# Side-chain substitutions in a minibinder for ChpB

The target is the mRNA interferase ChpB from Pediococcus, or possibly one domain of it.

Target sequence: MKKLTNGNKLYEQGDLVWINFSPTEGHEQRGRRPALVFSIADTQKIDGVMLVLPITSTKNYRSLSIKINTPDVYGKVLVDQVKTIDPSSEERDVEYIGTCPNDVFDAVDDLFDQLIHK

Starting minibinder: MSLLLKVISYLKDIFGKIDERIKELYEIYKKKNGGKGEKAKRYKDILKSFEPNMKDNFKEFDKIIERKKKEQ

In silico complex, binder last:
């Protein structure tokens, strides 16, 4: 995460953030939850949005998920539950947590690639 | 505005590809176990959670487009 001269924040690919996901029709990303910033920072400069993958704390097995365990974030990255987020939205209230470990990010990226390519 | 619409079109295509892959995985595992496998049920459940999420994203795209129009 970088701070811009206008006071806005630029989130970087691999950042871990808190986000308010409500209201949603989906059941797996309601409320304030951690998420992995998946898009590169340039999308925010161009469109004012970013793509994130929500992280859930459930212990149950879930397909299309990658385990994450850091001092600040524990759970599973839901690779199919891509969310488009306006990081400047007060309702979303995005808050930086830290950086995703490289091995976790690479596993997420590999799984996502399998979902969009045959 | 033109660039924004192109990015949104690309993102819609991405959601379509994910939807097709989840359906494909569901059908693969459904055939392996005569339609009663635990893996088939897991992908069916993923599809049930994915499609509402896709609708949420399309609504967000509409909000972004409307906000951009007001700024012009």
């Amino acid at each position: 995460m970088k701070k811009l001269t206008n006071g806005n924040k630029l989130y970087e690919q691999g950042d871990l953030v808190w986000i308010n996901f409500s209201p949603t029709e989906g059941h797996e990303q309601r409320g304030r939850r951690p998420a992995l910033v998946f898009s590169i920072a340039d999308t925010q400069k161009i469109d004012g949005v970013m793509l994130v993958l929500p992280i859930t704390s459930t212990k149950n097995y879930r397909s299309l998920s990658i385990k994450i365990n850091t001092p600040d974030v524990y759970g599973k990255v839901l690779v199919d539950q891509v969310k488009t987020i306006d990081p400047s939205s007060e309702e979303r209230d995005v808050e930086y947590i830290g950086t995703c470990p490289n091995d976790v990010f690479d596993a997420v990226d590999d799984l996502f690639d399998q979902l969009i390519h045959k | 505005m033109s660039l924004l619409l192109k990015v949104i079109s690309y993102l819609k295509d991405i959601f379509g590809k994910i939807d097709e892959r989840i359906k494909e995985l569901y059908e693969i595992y459904k055939k392996k176990n005569g339609g009663k496998g635990e893996k088939a049920k897991r992908y069916k459940d993923i599809l049930k959670s994915f499609e509402p999420n896709m609708k949420d994203n399309f609504k967000e795209f509409d909000k972004i487009i409307e906000r951009k129009k007001k700024e012009q």

Every structure here, and every verdict on whether binding improves, worsens or holds, is computed rather than measured.

1. Q: What does L3H do at the start of the binder's first helix? A: It is expected to help. Leucine rests against target I46, while histidine keeps that contact and also reaches target D47, forming a hydrogen bond. The ring probably suits a spot where a hydrophobic residue and an acid sit side by side. This variant becomes the current lead.

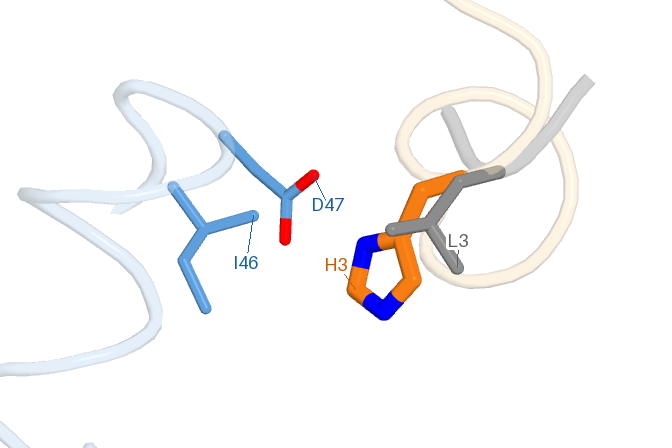
L3H beside target I46 and D47, with the old side chain gray, the new one orange and target residues blue. The close-ups each come from a single predicted structure, whose polar contacts are dashed; the text goes by what most predictions agree on, which may be fewer bonds.

2. Q: What happens with Y43R, S49L and F50A together in the second helix? A: The modelled interaction gets much weaker. In the current lead, Y43 lies against target S63 and L64, S49 hydrogen-bonds to target E28 and Q81, and F50 grazes target D80 and Q81. Losing two aromatic rings and serine's hydroxyl could all matter, but the variant cannot be placed reliably on the target, so its contacts are unknown.

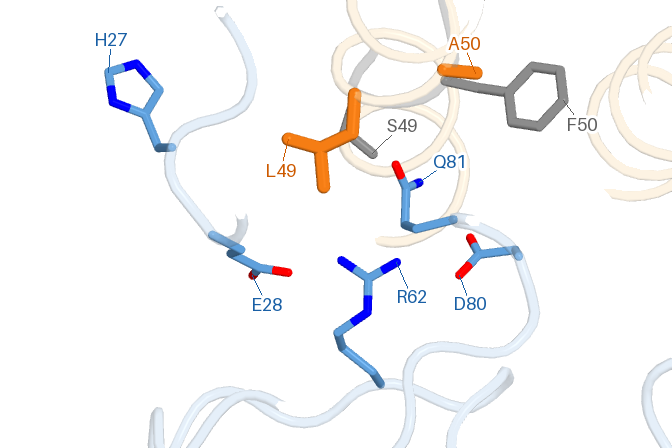
S49L and F50A with target H27, E28, R62, D80 and Q81.

3. Q: How does K68R fare near the binder's C-terminus? A: Predicted binding is essentially unchanged. Arginine keeps lysine's contact with target D47 and adds hydrogen bonds to the target backbone at I46 and D47. Binder H3 and L4 each lose some contact with D47, which may cancel the gain. The current lead keeps K68.

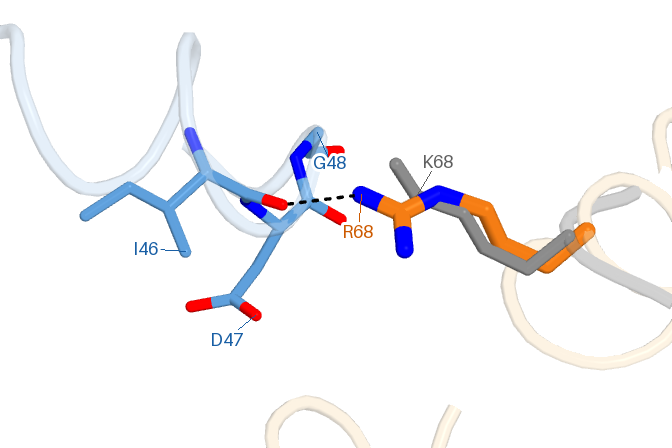
K68R with target I46, D47 and G48.

4. Q: What about V7T, F15I and I18Q, all in the first helix? A: The combination is expected to hurt badly. T7 gains a hydrogen bond to target D47, but I15 hardly reaches target V82, which phenylalanine covered. Q18 keeps target L115 while losing D80 and I116. Thinner hydrophobic contact is a plausible cause, though no single substitution can be blamed.

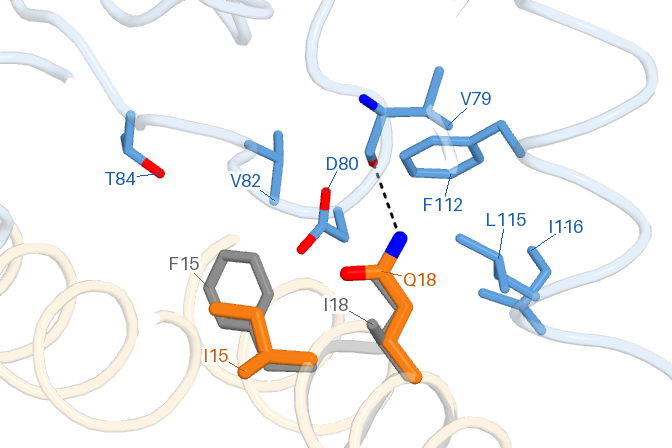
I18Q and F15I with target V79, D80, V82, T84, F112, L115 and I116.

5. Q: What is the effect of R21F in the first helix? A: The modelled interaction gets weaker. Arginine leans on target L115 and hydrogen-bonds to the target backbone at Q114 and H117. Phenylalanine preserves the L115 contact but has no side-chain donor, which probably accounts for the decline.

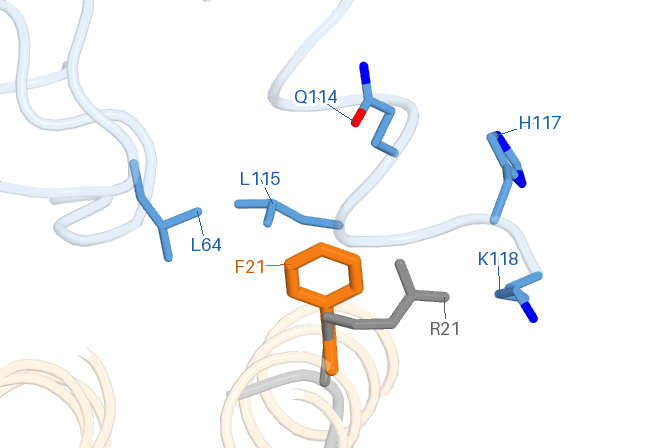
R21F with target L64, Q114, L115, H117 and K118.

6. Q: How does E60D, a shorter acid in the second helix, compare? A: It is expected to hurt a great deal. Both acids touch target I85, hydrogen-bond to the backbone of target D86 and form a salt bridge with target R92. Aspartate moves against D86 and loses target T84, and some first-helix contacts also go. Reach may matter, but these shifts only partly explain so large a drop.

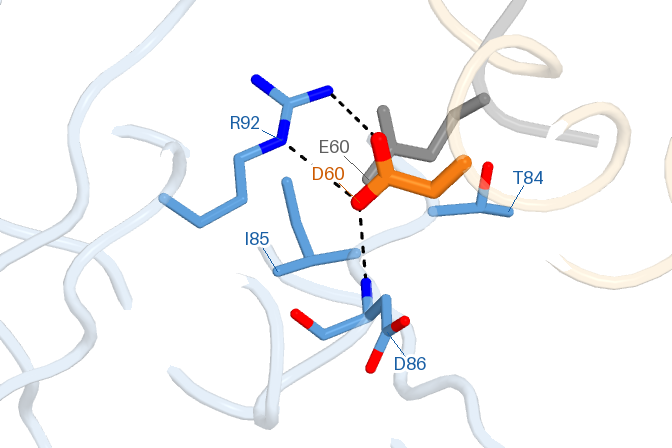
E60D with target T84, I85, D86 and R92.

7. Q: What comes of combining H3L, R42K and D56E? A: The result is a far weaker modelled interaction. L3 gives up the hydrogen bond to target D47, while K42 touches target Y61 just as arginine did. D56 had hydrogen bonds to the target backbone at E25 and G26 and a salt bridge with target K83, whereas the longer glutamate only skims this area. H3L undoes an earlier gain, and the lost D56 bonds may add to the cost.

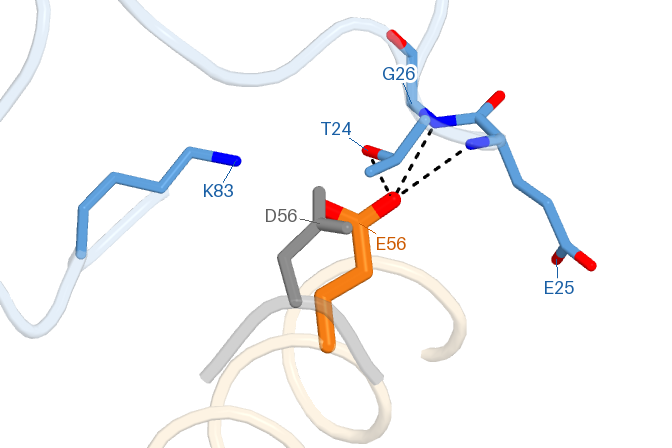
D56E with target T24, E25, G26 and K83.

8. Q: What does Y43D do on its own? A: Expect it to hurt severely. Tyrosine lies against target S63 and L64, while aspartate offers only a hydrogen bond to S63. Nearby binder I46 also loses L64. A small charged group seems a poor replacement for a ring covering a hydrophobic side chain.

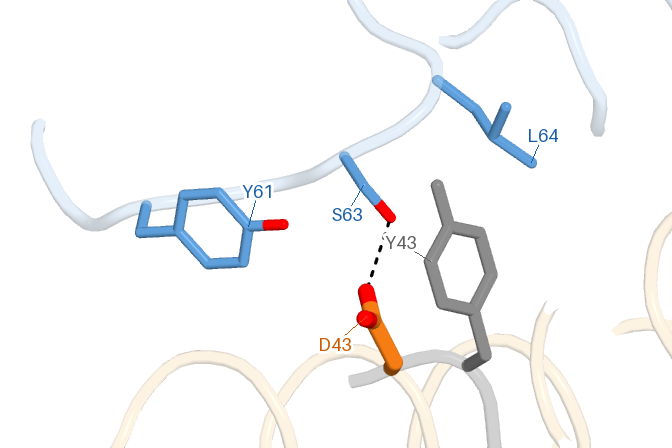
Y43D with target Y61, S63 and L64.

9. Q: And Y43E, with a longer acid at the same position? A: The modelled interaction gets weaker than in the current lead, though less sharply than with aspartate. Glutamate also trades the ring's contacts for a hydrogen bond to target S63. Here binder L25 picks up target L64 and binder E24 pairs with target K118, perhaps softening the loss. Y43 stays.

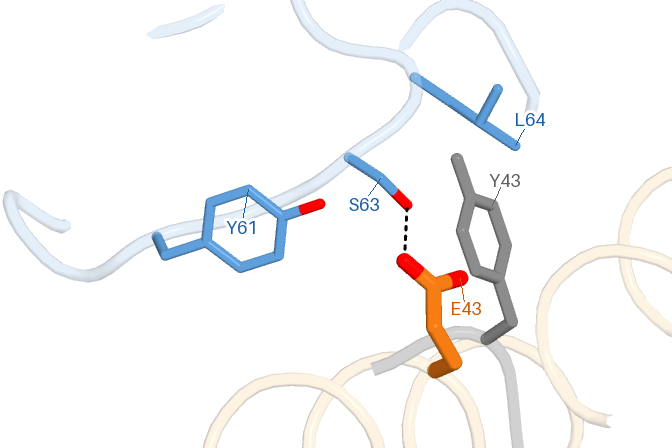
Y43E with target Y61, S63 and L64.

10. Q: How does the bulkier I22F affect the first helix? A: It is expected to hurt considerably. Isoleucine only brushes target L64 and D80, and phenylalanine presses against both. However, binder F15, I18 and R21 lose their contacts with target V82, I116 and L115, respectively. The ring may shift the helix, gaining local contact at its neighbours' expense.

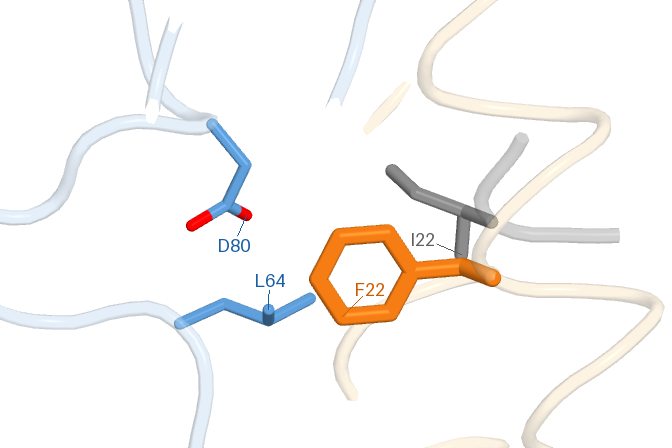
I22F with target L64 and D80.

11. Q: What follows from H3F, I18V and R21K? A: Together they make the modelled interaction much weaker. F3 touches target I46 and D47 but cannot form histidine's hydrogen bond. The shorter V18 loses target I116, and K21 keeps target L115 without arginine's backbone hydrogen bonds. Each resembles the residue it replaces yet drops an interaction, and their separate costs are unknown.

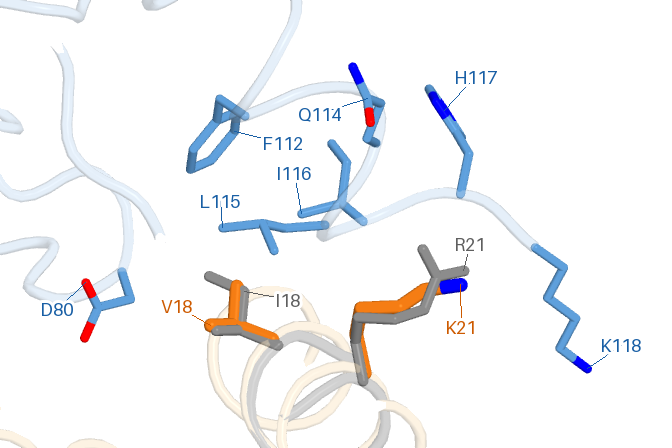
I18V and R21K with target D80, F112, Q114, L115, I116, H117 and K118.

12. Q: What if E60L makes this second-helix position hydrophobic? A: A large loss is expected. Leucine stays against target T84 but gives up target I85, the hydrogen bond to D86 and the salt bridge with R92. Taken with E60D, this suggests that the site needs both glutamate's length and its charge.

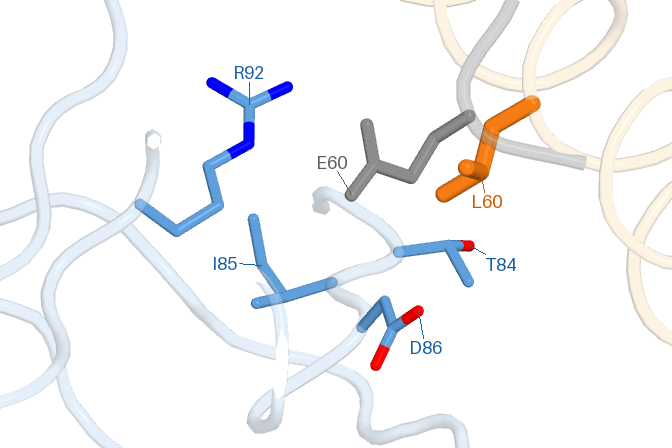
E60L with target T84, I85, D86 and R92.

13. Q: How do F15V, K17F and K63D perform as a set? A: They are expected to hurt heavily. In the current lead, F15 covers target V82, K17 touches target I116, and K63 pairs with target E91 while sitting near target R92. Shrinking F15 or placing an acid beside E91 could be costly, but no trustworthy model of the complex emerges to show what happens.

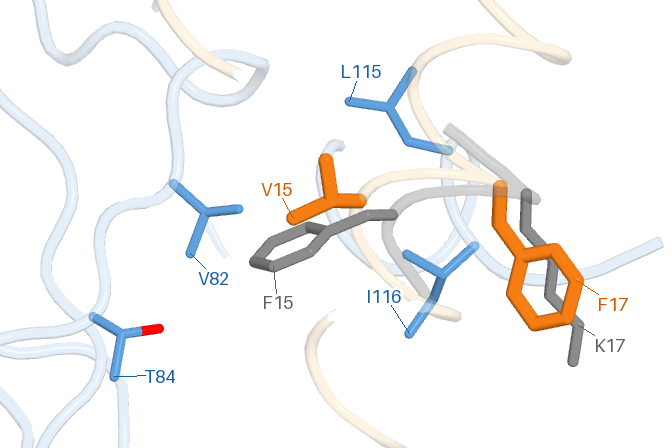
K17F and F15V with target V82, T84, L115 and I116.

14. Q: What about F50L, N53D and N57S along the second helix? A: The modelled interaction weakens drastically. F50 has only slight contact in the current lead, but N53 hydrogen-bonds to target K83 and the V82 backbone, and N57 to target V82 and T84. Aspartate lacks asparagine's donor group and serine is shorter, so this network may break. That is an inference, since the variant's position on the target is unresolved.

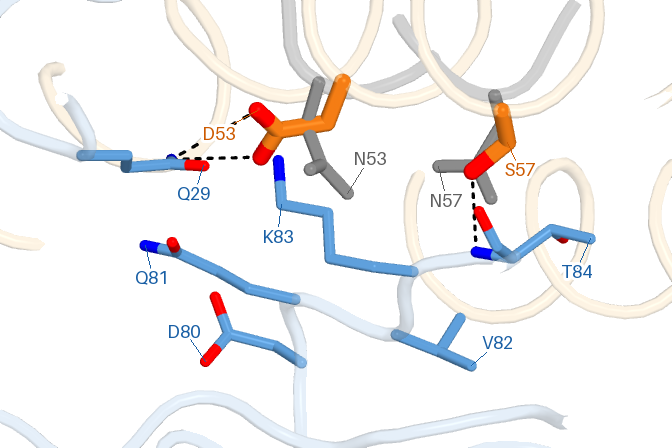
N53D and N57S with target Q29, D80, Q81, V82, K83 and T84.

15. Q: Where do V7L, K17R and R42D take the design? A: The modelled interaction gets stronger. L7 settles against target D47 and V49, where valine scarcely reached D47. R17 keeps lysine's contact with target I116 and adds a hydrogen bond to its backbone. R42 touched only target Y61, while D42 also meets R62 and hydrogen-bonds to the side chain and backbone of S63, plausibly because an acid suits this loop's donors and positive charge.

Elsewhere, binder E24 gains a salt bridge with target K118, and binder D56 loses its own with target K83. The credit cannot be divided among the substitutions, and all three carry forward in the current lead.

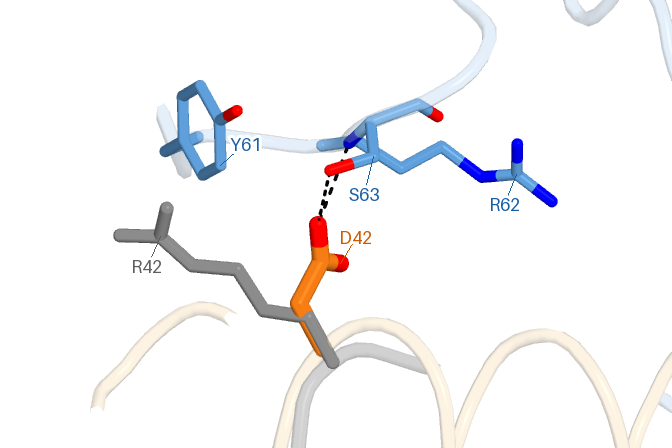
R42D with target Y61, R62 and S63.

16. Q: What does E24D change in the first helix? A: It is expected to make little difference. Glutamate forms a salt bridge with target K118, while the shorter aspartate holds no steady contact. That bridge, at the end of the target chain, apparently contributes little. The current lead keeps E24.

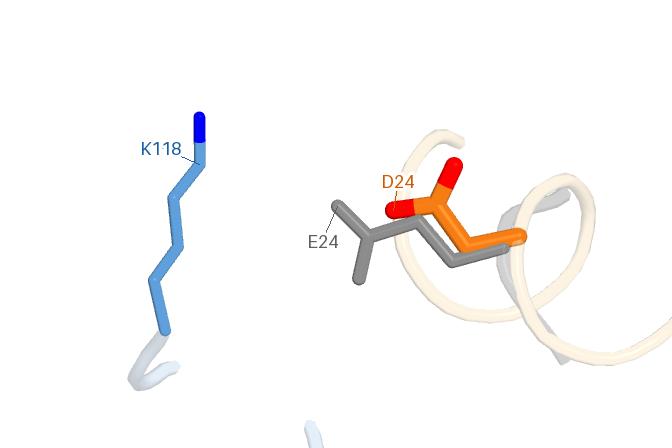
E24D with target K118.

The best design overall is variant 15, which carries L3H, V7L, K17R and R42D. Its predicted interaction is much stronger than that of the starting design, and its interface is modelled with confidence.

Final sequence: MSHLLKLISYLKDIFGRIDERIKELYEIYKKKNGGKGEKAKDYKDILKSFEPNMKDNFKEFDKIIERKKKEQ

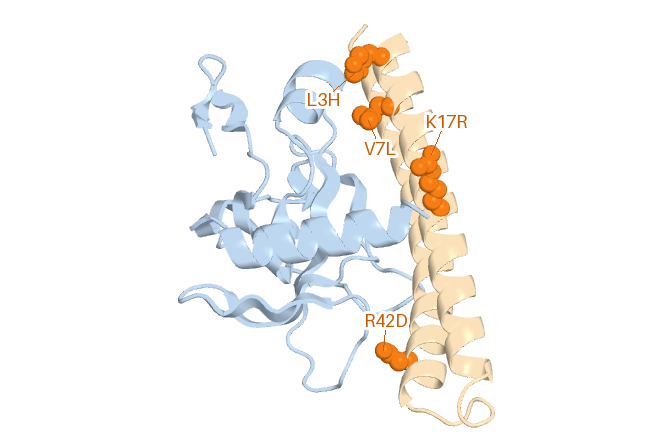
The whole final complex, with the target pale blue, the binder pale orange and the side chains that differ from the start as orange spheres.

So what does ChpB want from a binder? Along the first helix, the predictions favor histidine at position 3 beside target I46 and D47, and hydrophobic residues at 11, 14, 15 and 18 facing target L51, V82, L115 and I116. They prefer arginine to phenylalanine at 21, although its hydrogen bonds are absent from the final model. L7, R17 and the second helix's D42 are favored as a group.

On the second helix, the predictions favor tyrosine at 43 over target L64 and glutamate at 60, spanning target T84 and R92. S49, N53 and N57 supply hydrogen bonds to target E28 and the stretch from Q81 to T84, and look worth keeping, though none was changed alone.

The models argue against acids at 43, phenylalanine at 22, and a shorter or hydrophobic side chain at 60. Shrinking F15 or I18 also looks risky, on evidence from combined substitutions only. Conservative swaps at 24 and 68 appear to be tolerated.